Side-chain substitutions in a minibinder against a GAF domain protein

A protein surface that mixes nonpolar side chains with charged ones poses a chemical problem: a binder must cover the former without stripping water from polar groups that then find no partner. The site considered here, on a GAF domain-containing protein from unclassified candidate division NC10, was of this kind. Its strands and loops presented proline, valine, leucine and isoleucine alongside arginine and threonine.

Target sequence: MSELERELGHLLEAAAGKPPAAQREHVLEALSSTLSKAFSLRPDELAILVLNRERTMLQFVYPFELAEGGRNTFPLTVPSLASRVIQTGRSVLMNAMRDVPHLGIYERIRIKETLPRGIQKLLAVAVNGPDGKPQAVIEISRRGKGPAEAGPDFRPEEQHLLERLAGAAAPVMIQAFGE

Starting binder, a helical protein of 76 residues: MSEEERKQRPFKKPFRNFLDDLQDYLEEDPEAKEKQGHRWEPLKQLVKEMREVLKKSDDPSEILRIFAEKIQKIFQ

A model of the two together, with the target as the first chain:
Amino acid sequence: MSELERELGHLLEAAAGKPPAAQREHVLEALSSTLSKAFSLRPDELAILVLNRERTMLQFVYPFELAEGGRNTFPLTVPSLASRVIQTGRSVLMNAMRDVPHLGIYERIRIKETLPRGIQKLLAVAVNGPDGKPQAVIEISRRGKGPAEAGPDFRPEEQHLLERLAGAAAPVMIQAFGE
Amino acid sequence: MSEEERKQRPFKKPFRNFLDDLQDYLEEDPEAKEKQGHRWEPLKQLVKEMREVLKKSDDPSEILRIFAEKIQKIFQ
């Protein structure tokens, strides 16, 4: 636990003196590198969403292919697990996404040479601001044609690790995206 | 237009873009109709109705309340 959490904290501290755009890029690179390694993620199995100041819209800031597409923002009231995390303040661990009615508007983004596959399993946690309110969501997923093809179920231990990593990232991430 | 309304206008463009994205998903994704099933037609109608709401309102709270009511009924 503490080693990975500390390493992320140190990587993120290097962002503090950078201009805002470079700070955001640094934060996302550090998060994606750390999380992809810790959870054995494929390139399309991490997403990061930020809540706007008015707390009405969520916007993808990662993966870059979706964030840079220019149309990556949706109302907080859309049925999504990210919206649920923001509204409840609780993590969501869902190993059976087939059973969850939801909109899949943004699921079929080709990222690098990865073929689009549906999300079969999702673990989402809040990134909280200083007031304890969720300001962003980190989602990790397992994709596949069905649950058997997707990687292994997410475990409660992975939820706890992701929650700790989100906590470690929160001060720098909220500063970088909180304008 | 009031100063309050001018300050709230930045909401409408992102929301309109979302409606465009939802419409594109419903019309262009070859699996959307099967995956949404009975929700597919109501979702298409919701997009049309929310475009009309955007013509009549500049209030983000009102637009979002109406949207939330409509989408919740579809996903019940």

All structures and binding outcomes described here came from computational prediction, and none was measured. Each round made a substitution in the incumbent, the best design up to that point, and was judged against it.

Round 1. Judged against the incumbent, F75S conferred diminished predicted binding. In helix 4 of the binder, Phe75 had rested against the target's Pro79, Pro101, His102 and Leu103. Serine only grazed Pro79, and a salt bridge between binder Glu31 and target Arg108 also disappeared. A small polar group probably could not replace the broad nonpolar face of the ring, and Phe75 was retained.

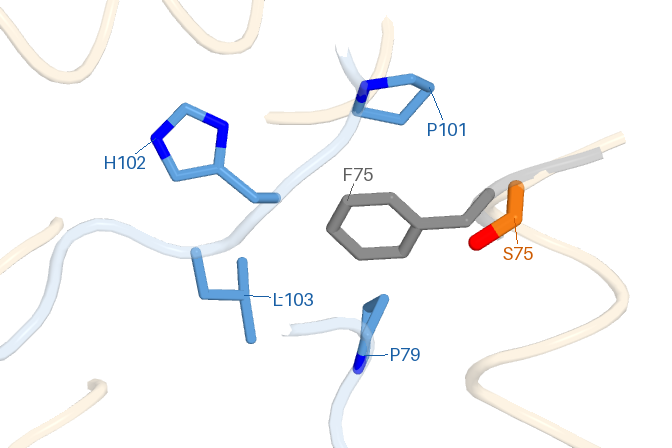
F75S near target Pro79, Pro101, His102 and Leu103, with the old side chain in gray, the new one in orange and target residues in blue. Throughout, dashed lines are the polar contacts of just the one model drawn; the discussion ignores those that don't recur across predictions.

Round 2. The F18H variant showed reduced binding in the model. Phe18, in binder helix 1, had lain against target Phe74, Pro75, Val78 and Ile105. Histidine kept most of this packing and formed a hydrogen bond to target Tyr106, but lost Ile105. The new bond apparently did not repay the cost of placing a smaller, more polar ring in hydrophobic surroundings. The substitution was discarded.

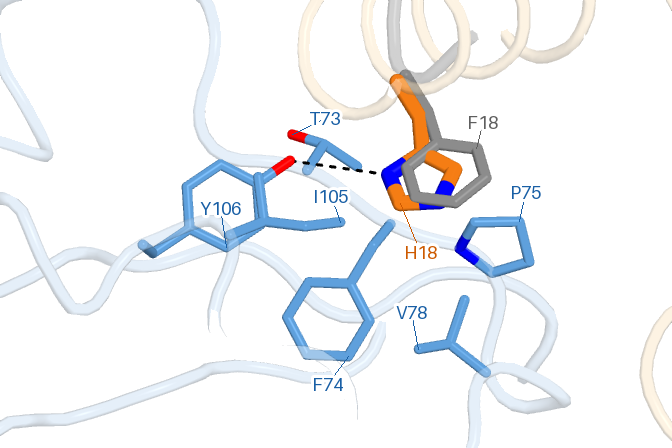
F18H among target Phe74, Pro75, Val78, Ile105 and Tyr106.

Round 3. Given K35R, predicted binding stayed level. Lys35, in binder helix 2, had made no persistent contact with the target, and arginine merely brushed target Met97, Arg98 and His102. Exchanging one positive side chain for another at the rim seemed to add little, so the incumbent stood.

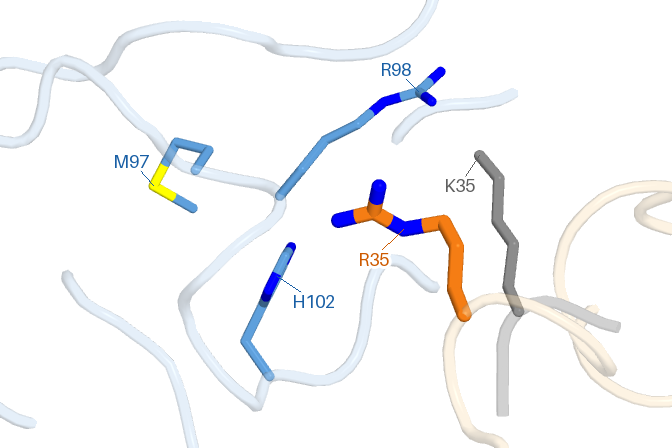
K35R with target Met97, Arg98 and His102.

Round 4. According to the prediction, the D21A variant bound the target better than the incumbent. Asp21, in binder helix 1, had lain against target Arg71 and Tyr106, forming a salt bridge with the first and a hydrogen bond with the second. Alanine kept only the packing against Arg71, while binder Asn17 gained a hydrogen bond to the backbone of target Gly70. A carboxylate gives up favorable interactions with water on entering an interface, and here its partners may not have covered that cost. Alanine's preference for helices could also have helped. D21A was carried forward into the new incumbent.

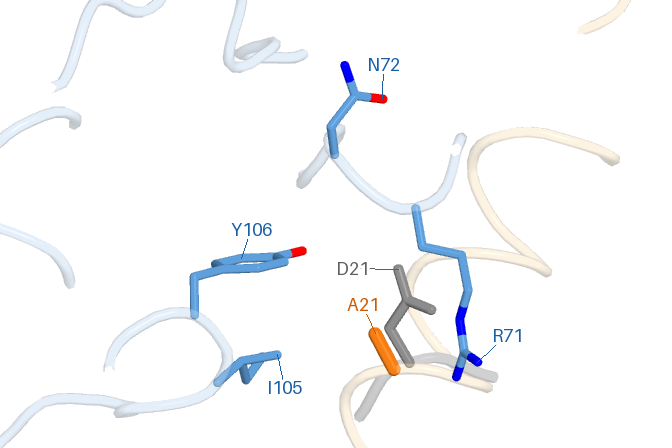
D21A beside target Arg71, Asn72, Ile105 and Tyr106.

Round 5. Incorporating F67Y was predicted to reduce affinity. Phe67, in binder helix 4, had contacted target Pro75 and Val78; tyrosine kept Pro75 but exchanged Val78 for Thr77. The added hydroxyl may have shifted the ring away from its nonpolar partner. A contact gained between binder Phe11 and target Met57 did not compensate, and Phe67 stayed.

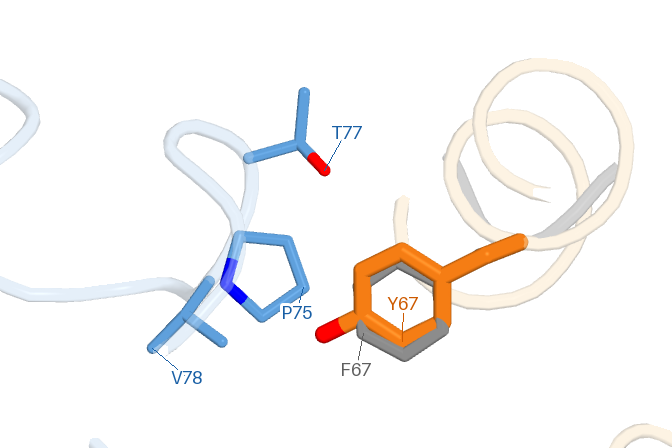
F67Y with target Pro75, Thr77 and Val78.

Round 6. The computed outcome of S2T for engagement of the target was no change. Ser2 lay in a loop at the binder's amino terminus, where neither it nor threonine held any lasting contact with the target. The substitution was not adopted.

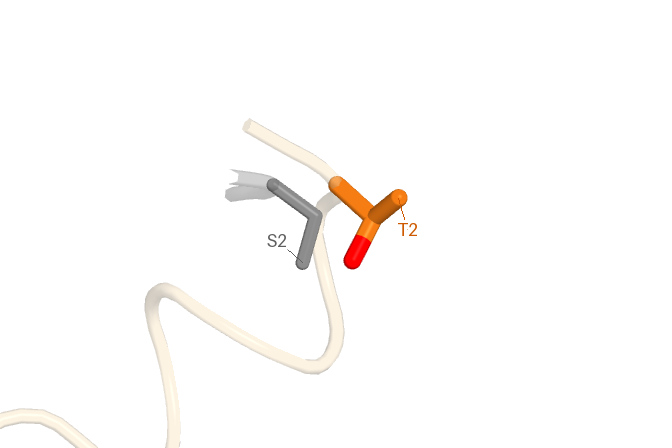
S2T, with no target residue near enough to be drawn.

Round 7. Compared with the incumbent, S57T conferred no change in modelled binding. This binder loop position stayed off the target with either side chain. Elsewhere, binder Phe11 came to rest against target Met57, without evident benefit, and the incumbent was kept.

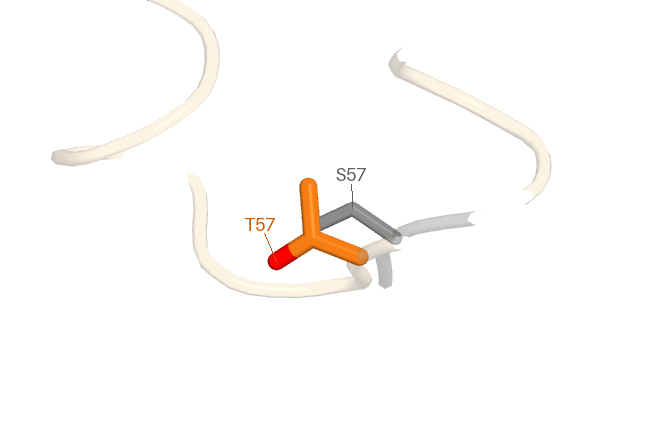
S57T, with no target residue within drawing range.

Round 8. The F15L variant showed unchanged predicted binding. In binder helix 1, leucine met target Pro75 as Phe15 had done, suggesting that this contact did not require an aromatic ring. Binder Tyr25 and Gln36 gained hydrogen bonds to the backbone of target Leu103, while Tyr25 lost its packing against target Gly104. These rearrangements brought no net advantage, and Phe15 remained.

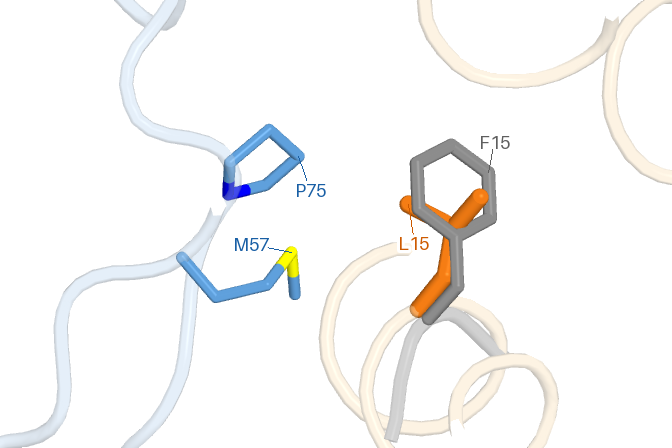
F15L beside target Met57 and Pro75.

Round 9. With R6A, computed binding held level. Arg6, early in binder helix 1, had no stable partner on the target, and neither did alanine. Its length and charge therefore appeared dispensable for recognition, but the substitution was not carried forward.

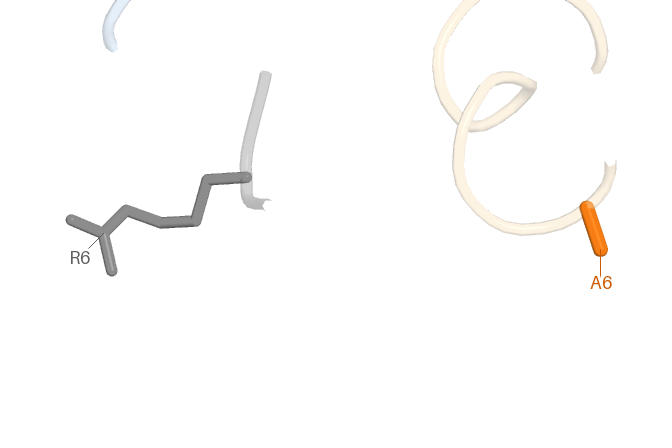
R6A, with the old binder superimposed on the new pose and no target residue close enough to show.

Round 10. According to the prediction, the N17Y variant bound no differently from the incumbent. Asn17, in binder helix 1, had formed a hydrogen bond to the backbone of target Gly70; tyrosine instead lay against target Arg71. One interaction seemed to have been traded for another of similar worth, and Asn17 was retained.

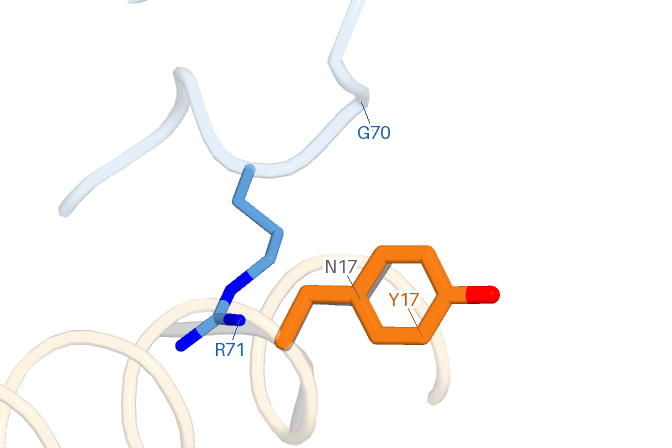
N17Y near target Gly70 and Arg71.

Round 11. Incorporating N17D was predicted not to alter affinity. Aspartate lost the hydrogen bond made by binder Asn17 and had only glancing contact with target Gly70 and Arg71, forming no salt bridge despite its charge. This suggested that the bond to Gly70 contributed little, and so was unlikely to explain round 4 by itself. The incumbent stood.

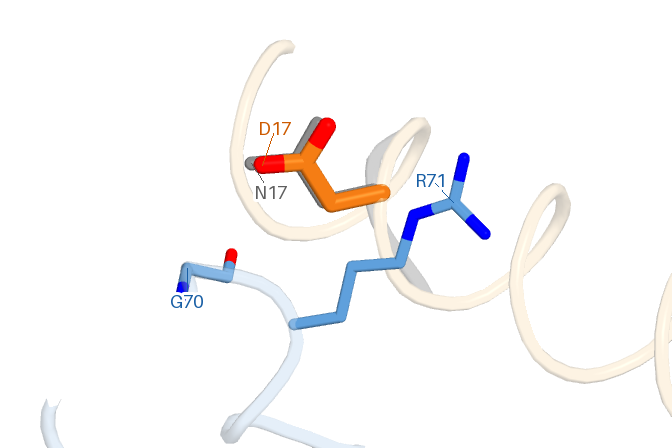
N17D near target Gly70 and Arg71.

Round 12. The modelled outcome of F67N for engagement of the target was a loss. Where binder Phe67 had covered target Pro75 and Val78, asparagine scarcely reached Pro75 and Thr77. Other contacts appeared: the backbone of binder Pro14 formed a hydrogen bond to target Thr73, and binder Ala21 and Ile71 met target Tyr106 and Val78, respectively. They did not make up the deficit, and the variant was set aside. Tyrosine and asparagine had both added polarity at position 67 and both lost its contact with Val78, which pointed to a preference for a large, wholly nonpolar group.

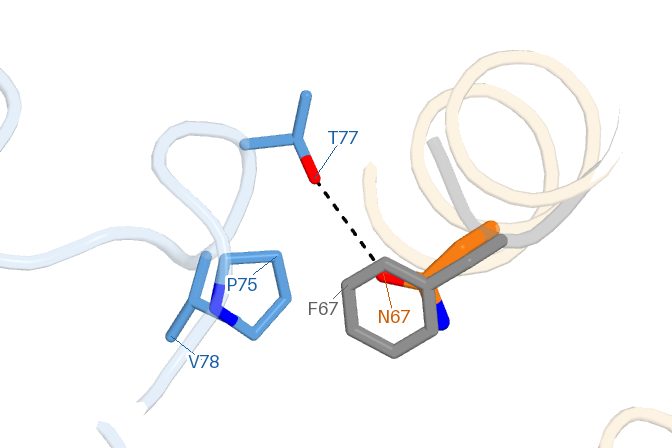
F67N with target Pro75, Thr77 and Val78.

Round 13. Judged against the incumbent, P14I conferred improved predicted binding. Pro14, in binder helix 1, had only skimmed Thr73 on a strand of the target, whereas isoleucine settled against it. The larger branched side chain probably buried more surface, since threonine offers a methyl group as well as a hydroxyl. Replacing proline also restored a backbone amide hydrogen, which may have steadied the helix. P14I joined D21A in the incumbent.

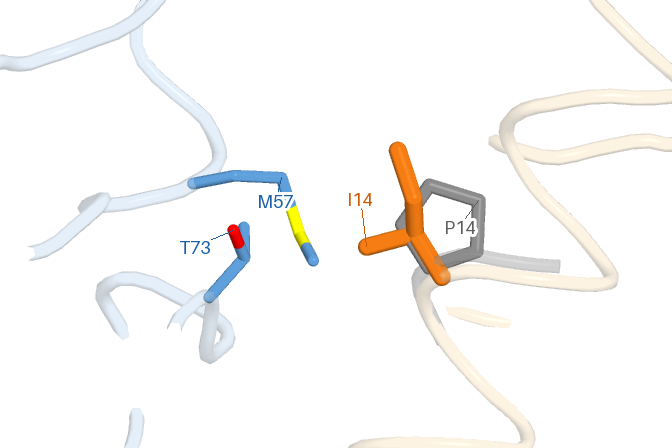
P14I beside target Met57 and Thr73.

Round 14. The N17E variant showed unchanged binding in the model. Binder Asn17 now touched target Arg71 as well as bonding to the backbone of Gly70, while glutamate simply leaned against Gly70. Like aspartate, it formed no salt bridge with the nearby arginine. Position 17 thus appeared tolerant of quite different chemistries, and asparagine was left in place.

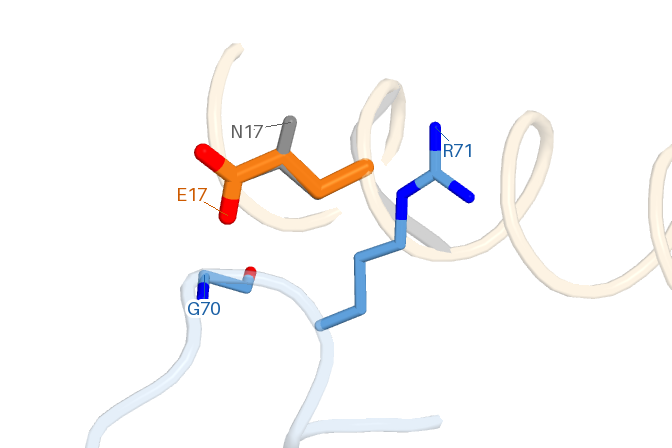
N17E near target Gly70 and Arg71.

Round 15. Given I71W, predicted binding dropped sharply. Ile71, in binder helix 4, had sat against target Pro79, and tryptophan spread across Val78, Pro79 and Leu103. However, binder Leu22 and Leu43 both lost target Leu103, and binder Phe75 lost target Pro79. The bulky indole probably acted as a wedge, making its own contacts at the expense of an already well-fitted hydrophobic cluster. Ile71 was retained.

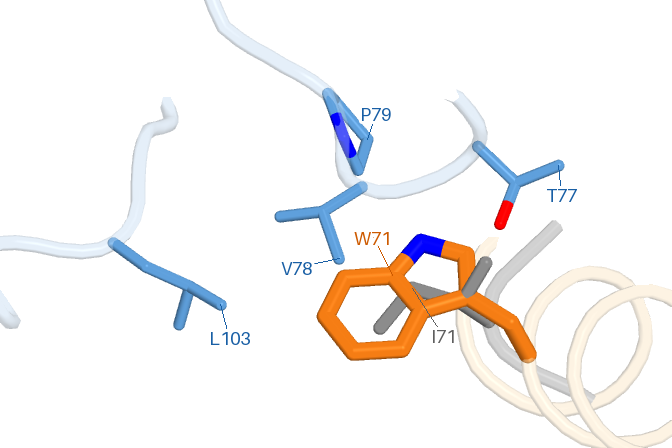
I71W among target Thr77, Val78, Pro79 and Leu103.

Round 16. According to the prediction, the F11W variant bound about as well as the incumbent. Phe11, in binder helix 1, was by now only in marginal contact with target Met57, and tryptophan did no more. The extra ring surface apparently went unused, and the substitution was not kept.

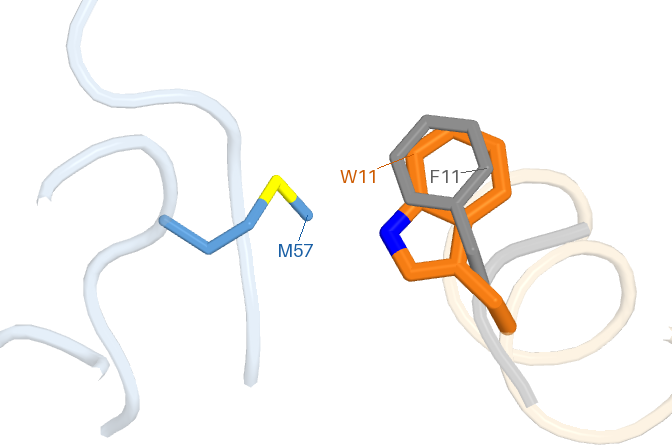
F11W beside target Met57.

Round 17. Incorporating E31Q left predicted affinity essentially unaltered. Glu31, in binder helix 2, had formed a salt bridge with target Arg108, which glutamine replaced with a hydrogen bond. A neutral polar partner seemed sufficient there, perhaps because binder Asp29 also paired with that arginine. The incumbent stood.

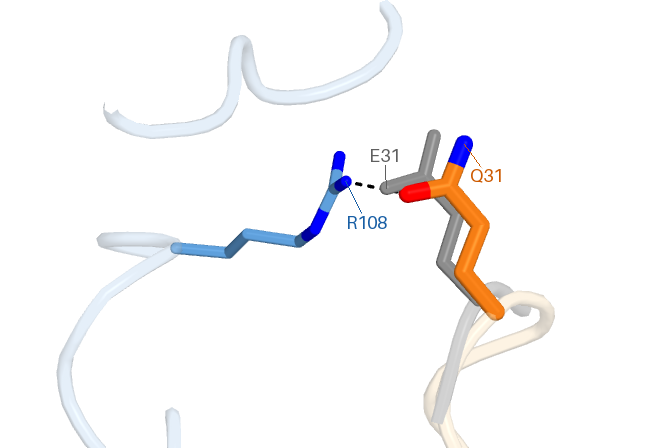
E31Q with target Arg108.

The best design overall carried D21A and P14I. It was predicted to bind better than the starting binder, and its interface was modelled with confidence.

Final sequence: MSEEERKQRPFKKIFRNFLDALQDYLEEDPEAKEKQGHRWEPLKQLVKEMREVLKKSDDPSEILRIFAEKIQKIFQ

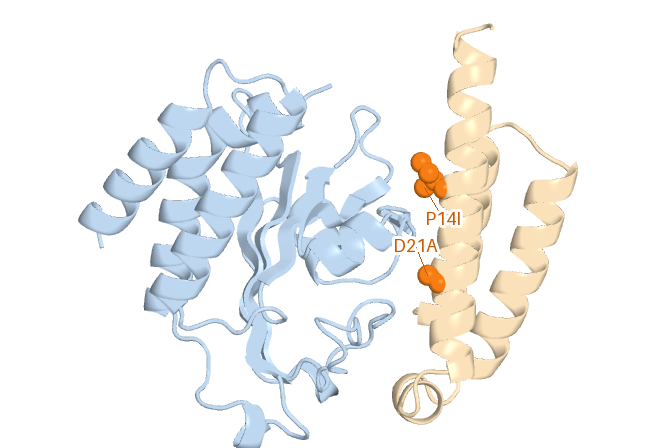
The whole final complex, with the target in pale blue, the binder in pale orange and the side chains that differ from the start as orange spheres.

Taken together, the predictions favored a closely fitted nonpolar surface over the target's Pro75, Val78, Pro79, Leu103 and Ile105. Binder Phe18, Phe67, Ile71 and Phe75 carried this interface, with Leu22 and Leu43 packed alongside. Phenylalanine was preferred to the more polar residues tried at binder positions 18, 67 and 75, and a medium-sized aliphatic side chain was strongly preferred to tryptophan at 71. Along helix 1, the models favored isoleucine at 14 against target Thr73 and alanine at 21 beside target Arg71, and accepted either leucine or phenylalanine at 15. Binder positions 11, 17, 31 and 35 tolerated the replacements tried, as did those away from the target. The features predicted to be worth avoiding were polar groups within the hydrophobic patch, bulk that displaced neighboring contacts, and aspartate at position 21, even though it formed a salt bridge.